Scientist: What is the target, and where does the binder sit on it?

Colleague: The target is galactoside O-acetyltransferase from Saezia sanguinis. The site takes in a helix bearing both hydrophobic and charged side chains, along with nearby strands and loops. A 76-residue minibinder lays its first two helices against it. All structures and outcomes here are computed predictions, with none measured in an assay.

Scientist: The target sequence is: MPIYRLGEKVPQIDATAWIAPGVQIIGQAQIDAYASIWFGTVIRADNDLVHIGENSNIQDGCVVHNDKGTPVIIDANVTVGHQVMLHSCQVGQGSLIGMQSVLLSGARIGRDSLVGAGSLVTEGKVFPDGVLVMGRPARVVRELTEADRALIQESVRGYKEKAQMYMRELKEFHV

The starting binder is: GSGSIEGVFRLVAILLKALKEAENDDEIMMIYLVFLDLADEEEMREMLEESGDEEMLEAFEEVEEIFNEFLKRQEQ

Structure prediction before any mutation:
Amino acid sequence: MPIYRLGEKVPQIDATAWIAPGVQIIGQAQIDAYASIWFGTVIRADNDLVHIGENSNIQDGCVVHNDKGTPVIIDANVTVGHQVMLHSCQVGQGSLIGMQSVLLSGARIGRDSLVGAGSLVTEGKVFPDGVLVMGRPARVVRELTEADRALIQESVRGYKEKAQMYMRELKEFHV
Amino acid sequence: GSGSIEGVFRLVAILLKALKEAENDDEIMMIYLVFLDLADEEEMREMLEESGDEEMLEAFEEVEEIFNEFLKRQEQ
């Protein structure tokens, strides 16, 4: 499991969090309870804090990095889809970042929001709570409905359950 | 979760409501990608058929119809 300290910058990973094989975590990363980090993701917290909140999932092949002075903060109950690029950005609780999106430095996604797959959130862009955001460059499309928010909650619940299943059942197979 | 019949019922209801509220194909794509990530369509259908709940099976069939028509539009 390639999890590294970098001098005095030491990862802090809750015992209930699941870190898939092949994930790389470097430096001052804080991974809260019941969070899950999926295969091939790289978290390089060599410049500033990367905080992954409770119950949040960072799906396969994500890249998380930041510059000095600009931490990455992923709040509780967030889904970060496959192959998302997160750079010096913040995501409010209960939000979903669609697969292959790019969040650039200073980007802020509000609470209970949805970023559509393949979106580019440009530097310094700040979006309010409860919105659907899409595009390259991303912009607000509309407010989320109750069903949209419920779908996001199902994603969080589903990945939490899936991570628990992987903790029990994933075994290295020697060919 | 969606691995239990109760989780399946919940997911079907949420999907159908979200799909009926979707305003365009980009939003249907969003819902479809979340569905694919969370569930196996054949496994869900089998569980719904075994449950004997015709109303929920019909709801899921409506979800499938919406996805199938969306996929046909993507082939153009």

The first trial mutates the binder's second helix with D26K. The aspartate rests against the target's M134. What happens?

Colleague: Predicted affinity falls. Lysine still meets M134, but the binder's K17 loses its salt bridge to the target's E146. Whether that explains the drop is unclear. The starting sequence remains the working design.

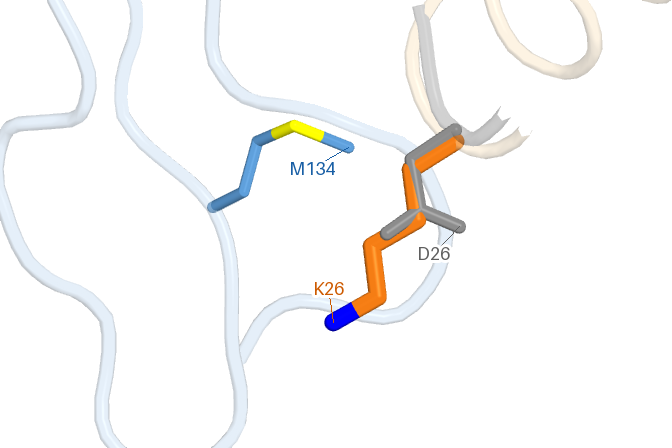
D26K is shown beside the target's M134, with the old side chain gray, the new one orange and target residues blue. The close-ups each come from a single predicted structure, whose polar contacts are dashed; a bond that most other predictions lack is treated as absent in the text.

Scientist: What about I14V with E23D? On the first helix, I14 lies against the target's A150, L151 and E154, while the loop residue E23 grazes its R142.

Colleague: The pair ranks worse. Both positions keep their partners. The shorter side chains may fit less closely, but neither mutation can be blamed alone.

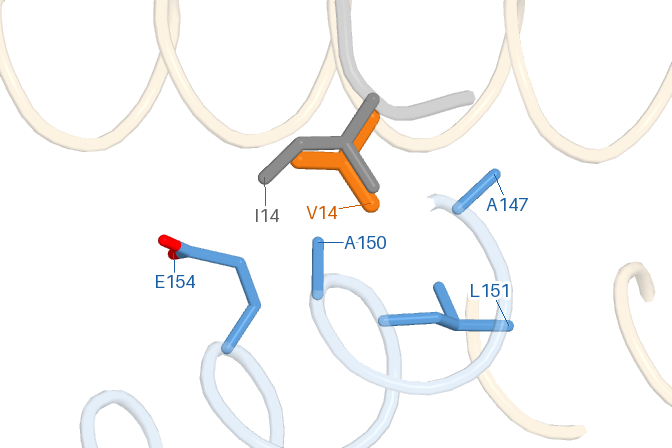
I14V is shown with the target's A147, A150, L151 and E154.

Scientist: Binder R10, on the first helix, leans on the target's E154 and forms a salt bridge with it, close to the target's similarly charged R157. How does R10L fare?

Colleague: Predicted affinity falls sharply. Leucine only brushes E154. Losing the charge pair and the close contact probably outweighs any relief from repulsion by R157.

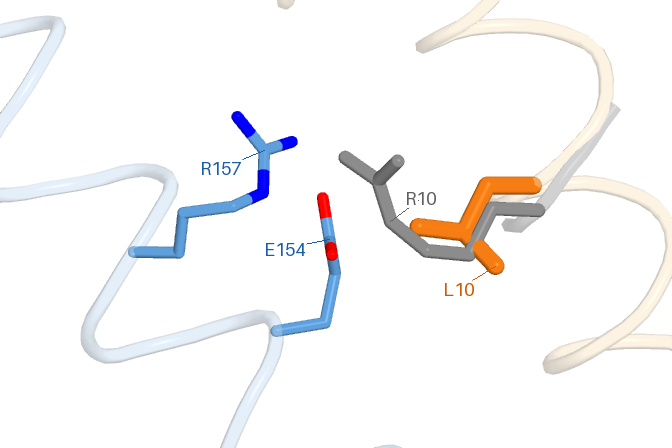
R10L is shown with the target's E154 and R157.

Scientist: Further along that helix, A18 just reaches the target's A147. What does A18V do?

Colleague: It ranks better and becomes the working design. Valine settles against the target's A147 and L151, plausibly filling a hydrophobic space that alanine leaves open. The bridge from binder K17 to target E146 disappears here too, so it seems dispensable.

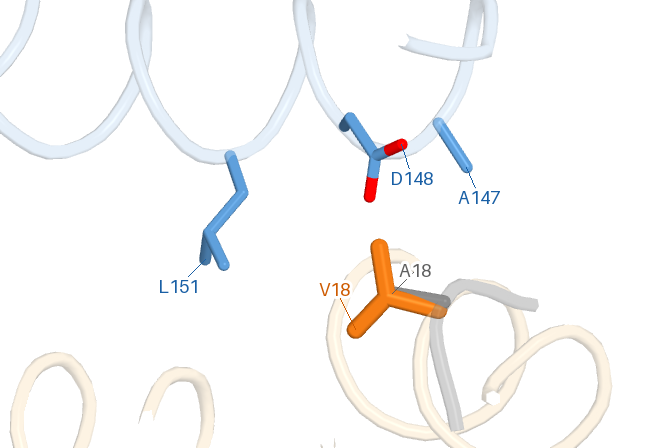
A18V is shown with the target's A147, D148 and L151.

Scientist: Next come E23Y and D37R. E23 skims the target's R142. On the second helix, D37 hydrogen bonds to the target's Q59, H82 and Y159, and also rests on that tyrosine.

Colleague: This variant ranks far worse and cannot be placed reliably on the target, so its contacts are unknown. A long, positive arginine may not suit the polar site that holds aspartate, though E23Y could contribute.

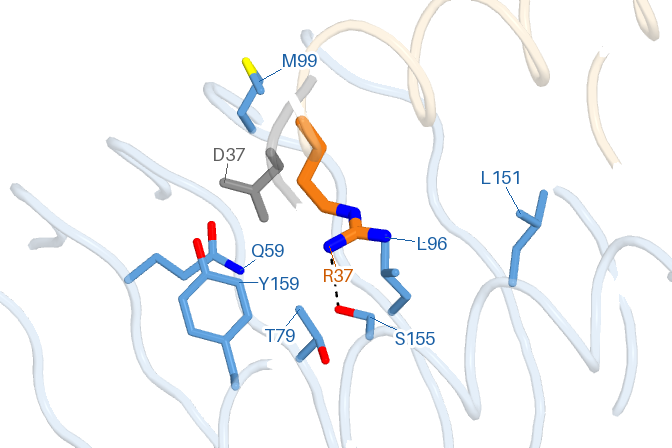
D37R is shown with target residues including Q59, M99, S155 and Y159.

Scientist: And L15Q with E27A? L15, on the first helix, has only a glancing contact with the target's L151. E27, on the second, lies against the target's L132 and R142, forming a salt bridge with the arginine.

Colleague: There is a large fall in predicted affinity, and no dependable pose emerges. Alanine cannot form the salt bridge, and glutamine makes a hydrophobic position polar. Either could be responsible.

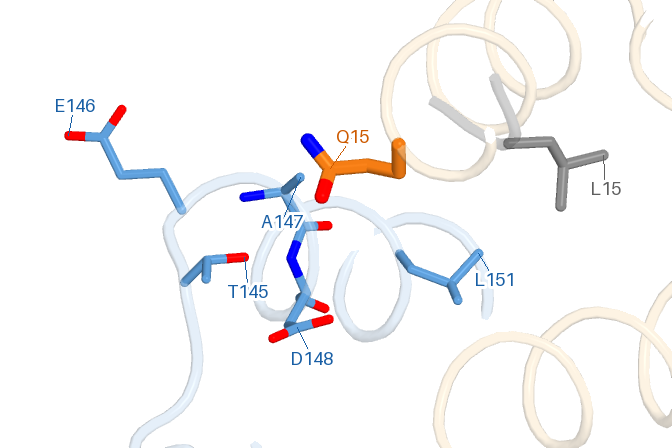
L15Q is shown with the variant laid onto the earlier design's pose, near the target's T145, E146, A147, D148 and L151.

Scientist: How about G1V with D37N? G1 brushes the target's E161, and D37 has its hydrogen bonds to the target's Q59, H82 and Y159.

Colleague: Together they rank worse. Valine finds no lasting contact, while asparagine keeps those hydrogen bonds and adds a backbone one to Y159. Aspartate's negative charge may matter beyond its hydrogen bonding, but the trial does not separate that from G1V.

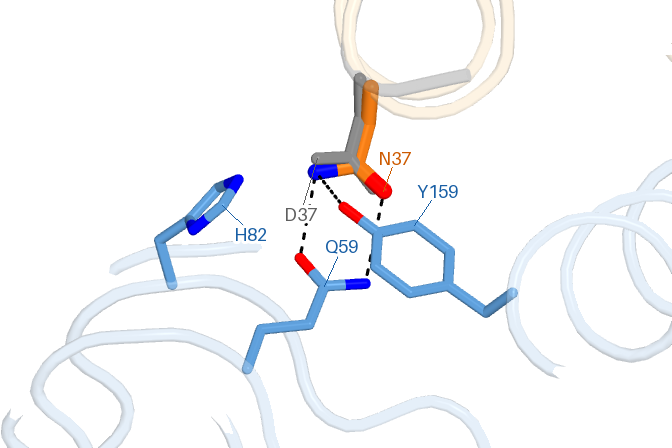
D37N is shown with the target's Q59, H82 and Y159.

Scientist: L15E comes alone, replacing the leucine that grazes the target's L151. What is the result?

Colleague: Predicted affinity falls steeply. Glutamate still grazes L151, but the binder's I31 no longer sits against it. L15 may support the packing of the binder's own helices, where a charge would be poorly tolerated.

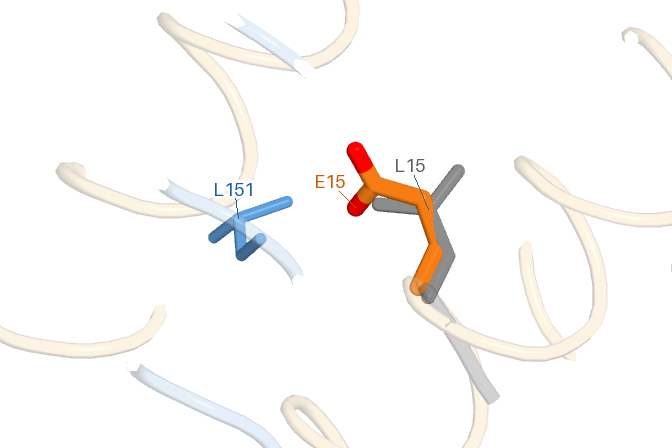
L15E is shown beside the target's L151.

Scientist: L36, on the second helix, makes no sustained contact with the target. What about L36K?

Colleague: The ranking is essentially unchanged, and the mutation is not kept. Lysine does not engage the target either, which probably explains the tolerance.

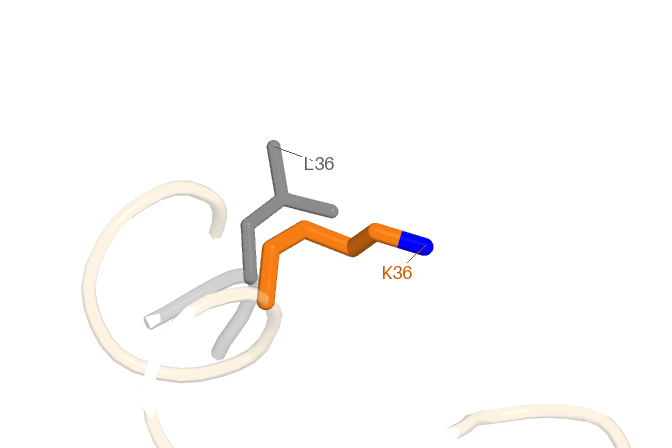
L36K is shown with no target residue near enough to draw.

Scientist: Now take E27Q with D37Y. E27 pairs with the target's R142 and touches its L132, while D37 bonds to its Q59, H82 and Y159.

Colleague: That ranks far worse, with a placement too uncertain to read contacts from. Glutamine lacks the charge for a salt bridge, and tyrosine may crowd the polar site, but their shares of the loss are unknown.

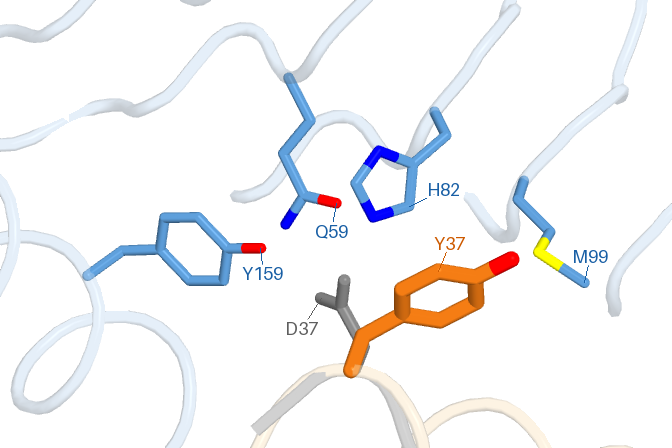
D37Y is shown with the target's Q59, H82, M99 and Y159.

Scientist: What happens with V12A and E23R? V12, on the first helix, has no regular target partner, and E23 lightly touches the target's R142.

Colleague: Predicted affinity rises, and both join A18V in the working design. A12 stays clear of the target, while R23 lies against R142 despite their like charges. Arginines can stack their flat ends together, which might help here, but the contacts do not settle the cause, and V12A could act within the binder.

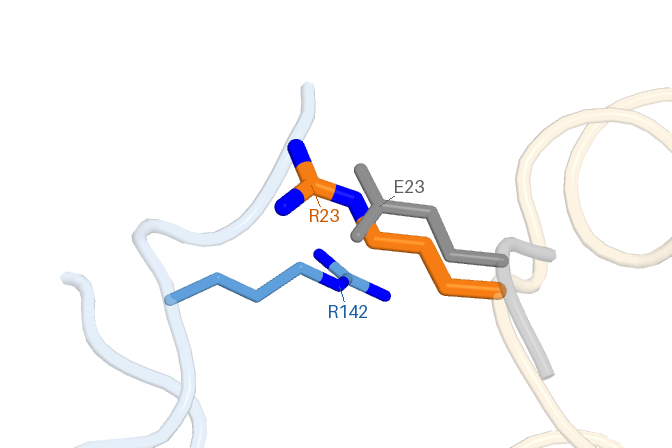
E23R is shown beside the target's R142.

Scientist: And I14W with L15Y? I14 sits on the target's A150, L151 and E154, and L15 just reaches L151.

Colleague: The pair ranks far below the working design and yields no trustworthy pose. Two aromatic side chains may be too bulky for the space, though either alone might do the damage.

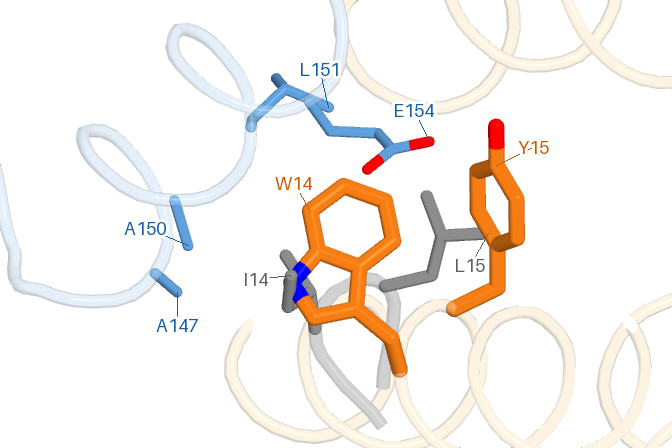
I14W and L15Y are shown with the target's A147, A150, L151 and E154.

Scientist: Next is G1S with L38I. G1 now has no stable target contact, and L38, on the second helix, rests against the target's E154 and S155.

Colleague: Predicted affinity holds about level, so neither is carried forward. Serine makes a backbone hydrogen bond to the target's E161, isoleucine adds the target's Y159 to leucine's partners, and the binder's L11 meets E154. The added contacts bring no evident gain.

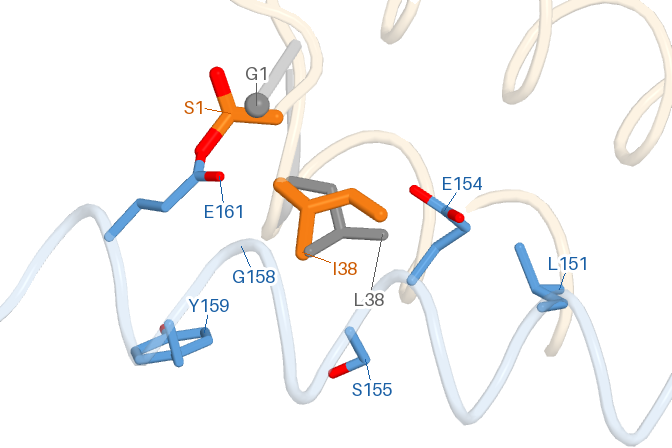
L38I and G1S are shown with target residues including E154, S155, Y159 and E161.

Scientist: R10Q replaces the arginine that pairs with the target's E154 near its R157. How does glutamine do?

Colleague: It ranks worse, making only faint contact with E154 and R157. As both leucine and glutamine lose ground here, arginine's positive charge and reach are probably what count.

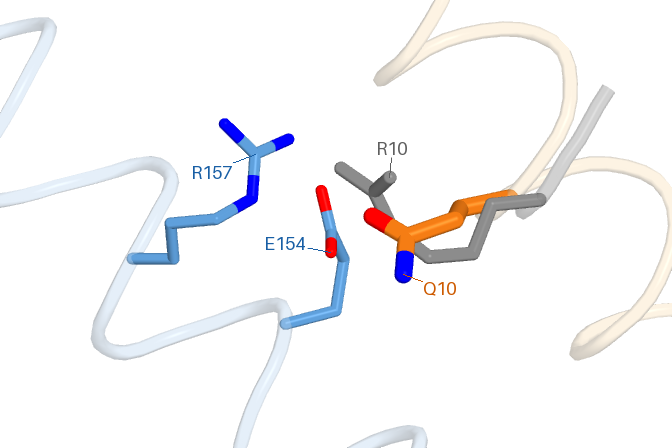
R10Q is shown with the target's E154 and R157.

Scientist: On the second helix, V34 lies against the target's L151. What does V34I give?

Colleague: It gives a rise in predicted affinity and enters the working design. Isoleucine keeps L151 and also reaches the target's L96. Its extra carbon likely fills out the hydrophobic contact between those leucines.

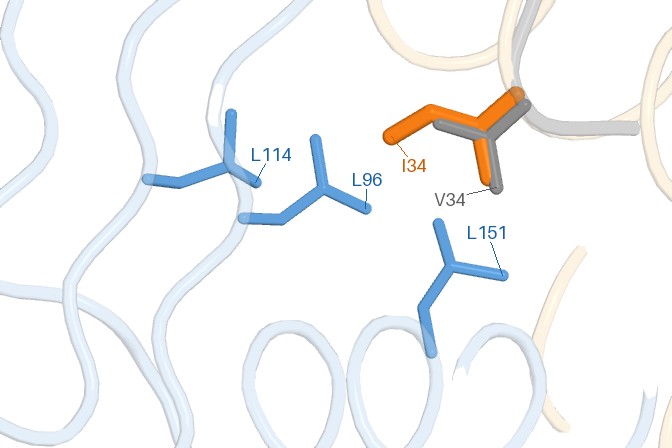
V34I is shown with the target's L96, L114 and L151.

Scientist: What about D37A with L38T? D37 bonds to the target's Q59, H82 and Y159, and L38 leans on its E154 and S155.

Colleague: Predicted affinity falls. Alanine makes only a backbone hydrogen bond to Y159, and threonine merely skims the target's E154, S155, Y159 and K162. Both the lost side-chain bonds and the looser packing could contribute.

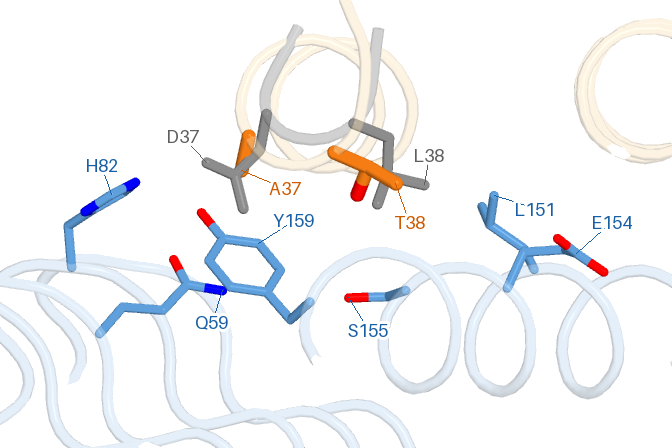
D37A and L38T are shown with the target's Q59, H82, L151, E154, S155 and Y159.

Scientist: Another trial combines M29E and L38I on the second helix. M29 has no consistent target contact, and L38 meets the target's E154 and S155.

Colleague: It ranks about the same, leaving the working design as it is. E29 stays off the target, I38 again adds the target's Y159, and the binder's I31 gains contact with the target's L151. Isoleucine looks like an even exchange for leucine here.

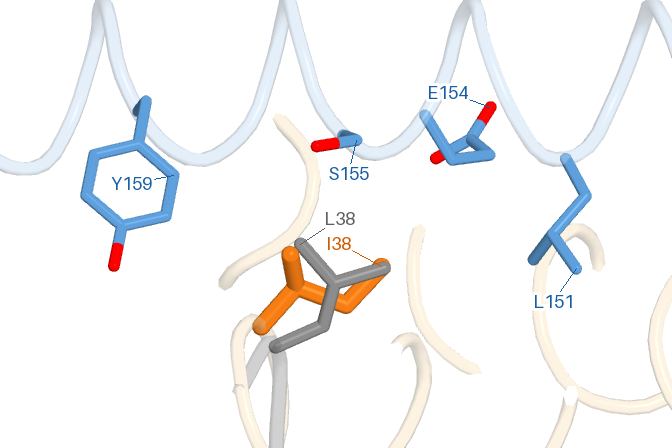
L38I is shown with the target's L151, E154, S155 and Y159.

Scientist: And M30A with L38N? M30, on the second helix, covers the target's L114 and L132, while L38 lies against its E154 and S155.

Colleague: This pair ranks worse. Alanine leaves both leucines and only brushes the target's M134, and asparagine retains just S155. The binder's D26, I31 and I34 gain contacts with the target's M134, L151 and L114, respectively. These apparently cannot make up for two lost hydrophobic side chains, whose separate effects are unknown.

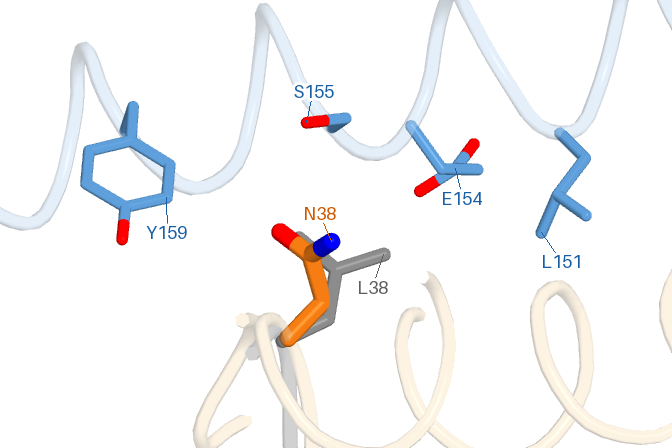
L38N is shown with the target's L151, E154, S155 and Y159.

Scientist: Which design is best overall?

Colleague: The one carrying V12A, A18V, E23R and V34I. It ranks far better than the start, and its interface is predicted with confidence.

Its sequence is: GSGSIEGVFRLAAILLKVLKEARNDDEIMMIYLIFLDLADEEEMREMLEESGDEEMLEAFEEVEEIFNEFLKRQEQ

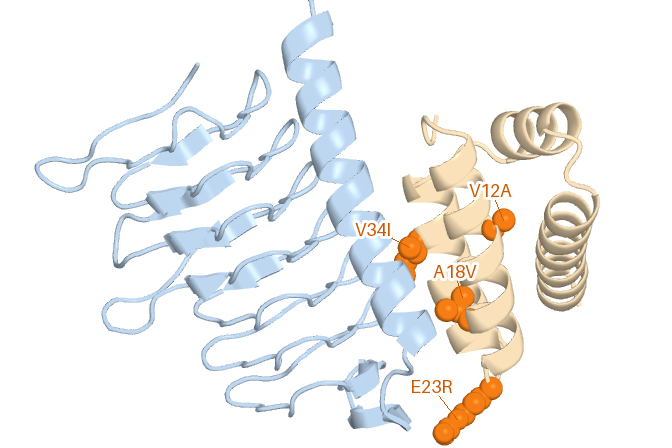
The whole final complex is shown with the target pale blue, the binder pale orange and the side chains that differ from the start as orange spheres.

Scientist: So what does this target want from a binder?

Colleague: The predictions favor medium-sized hydrophobic side chains around the target's L151, supplied by the binder's I14, V18 and I34. Modest enlargements at 18 and 34 each help alone. The predictions also favor keeping L15, probably as internal support. Paired mutations suggest retaining M30 against the target's L114 and L132, and leucine or isoleucine at binder position 38.

Around that patch, they favor binder R10 paired with target E154. On the less direct evidence of paired mutations, they also favor binder E27 paired with target R142, and binder D37 bonded to the target's Q59, H82 and Y159. The binder's A12 and R23 are supported only as a pair.

The changes to avoid, by these predictions, are an acidic residue at binder position 15 and leucine or glutamine at 10. Combinations that put aromatics at 14 and 15, remove the acid at 27 or 37, or strip hydrophobic bulk from 30 and 38 also rank worse.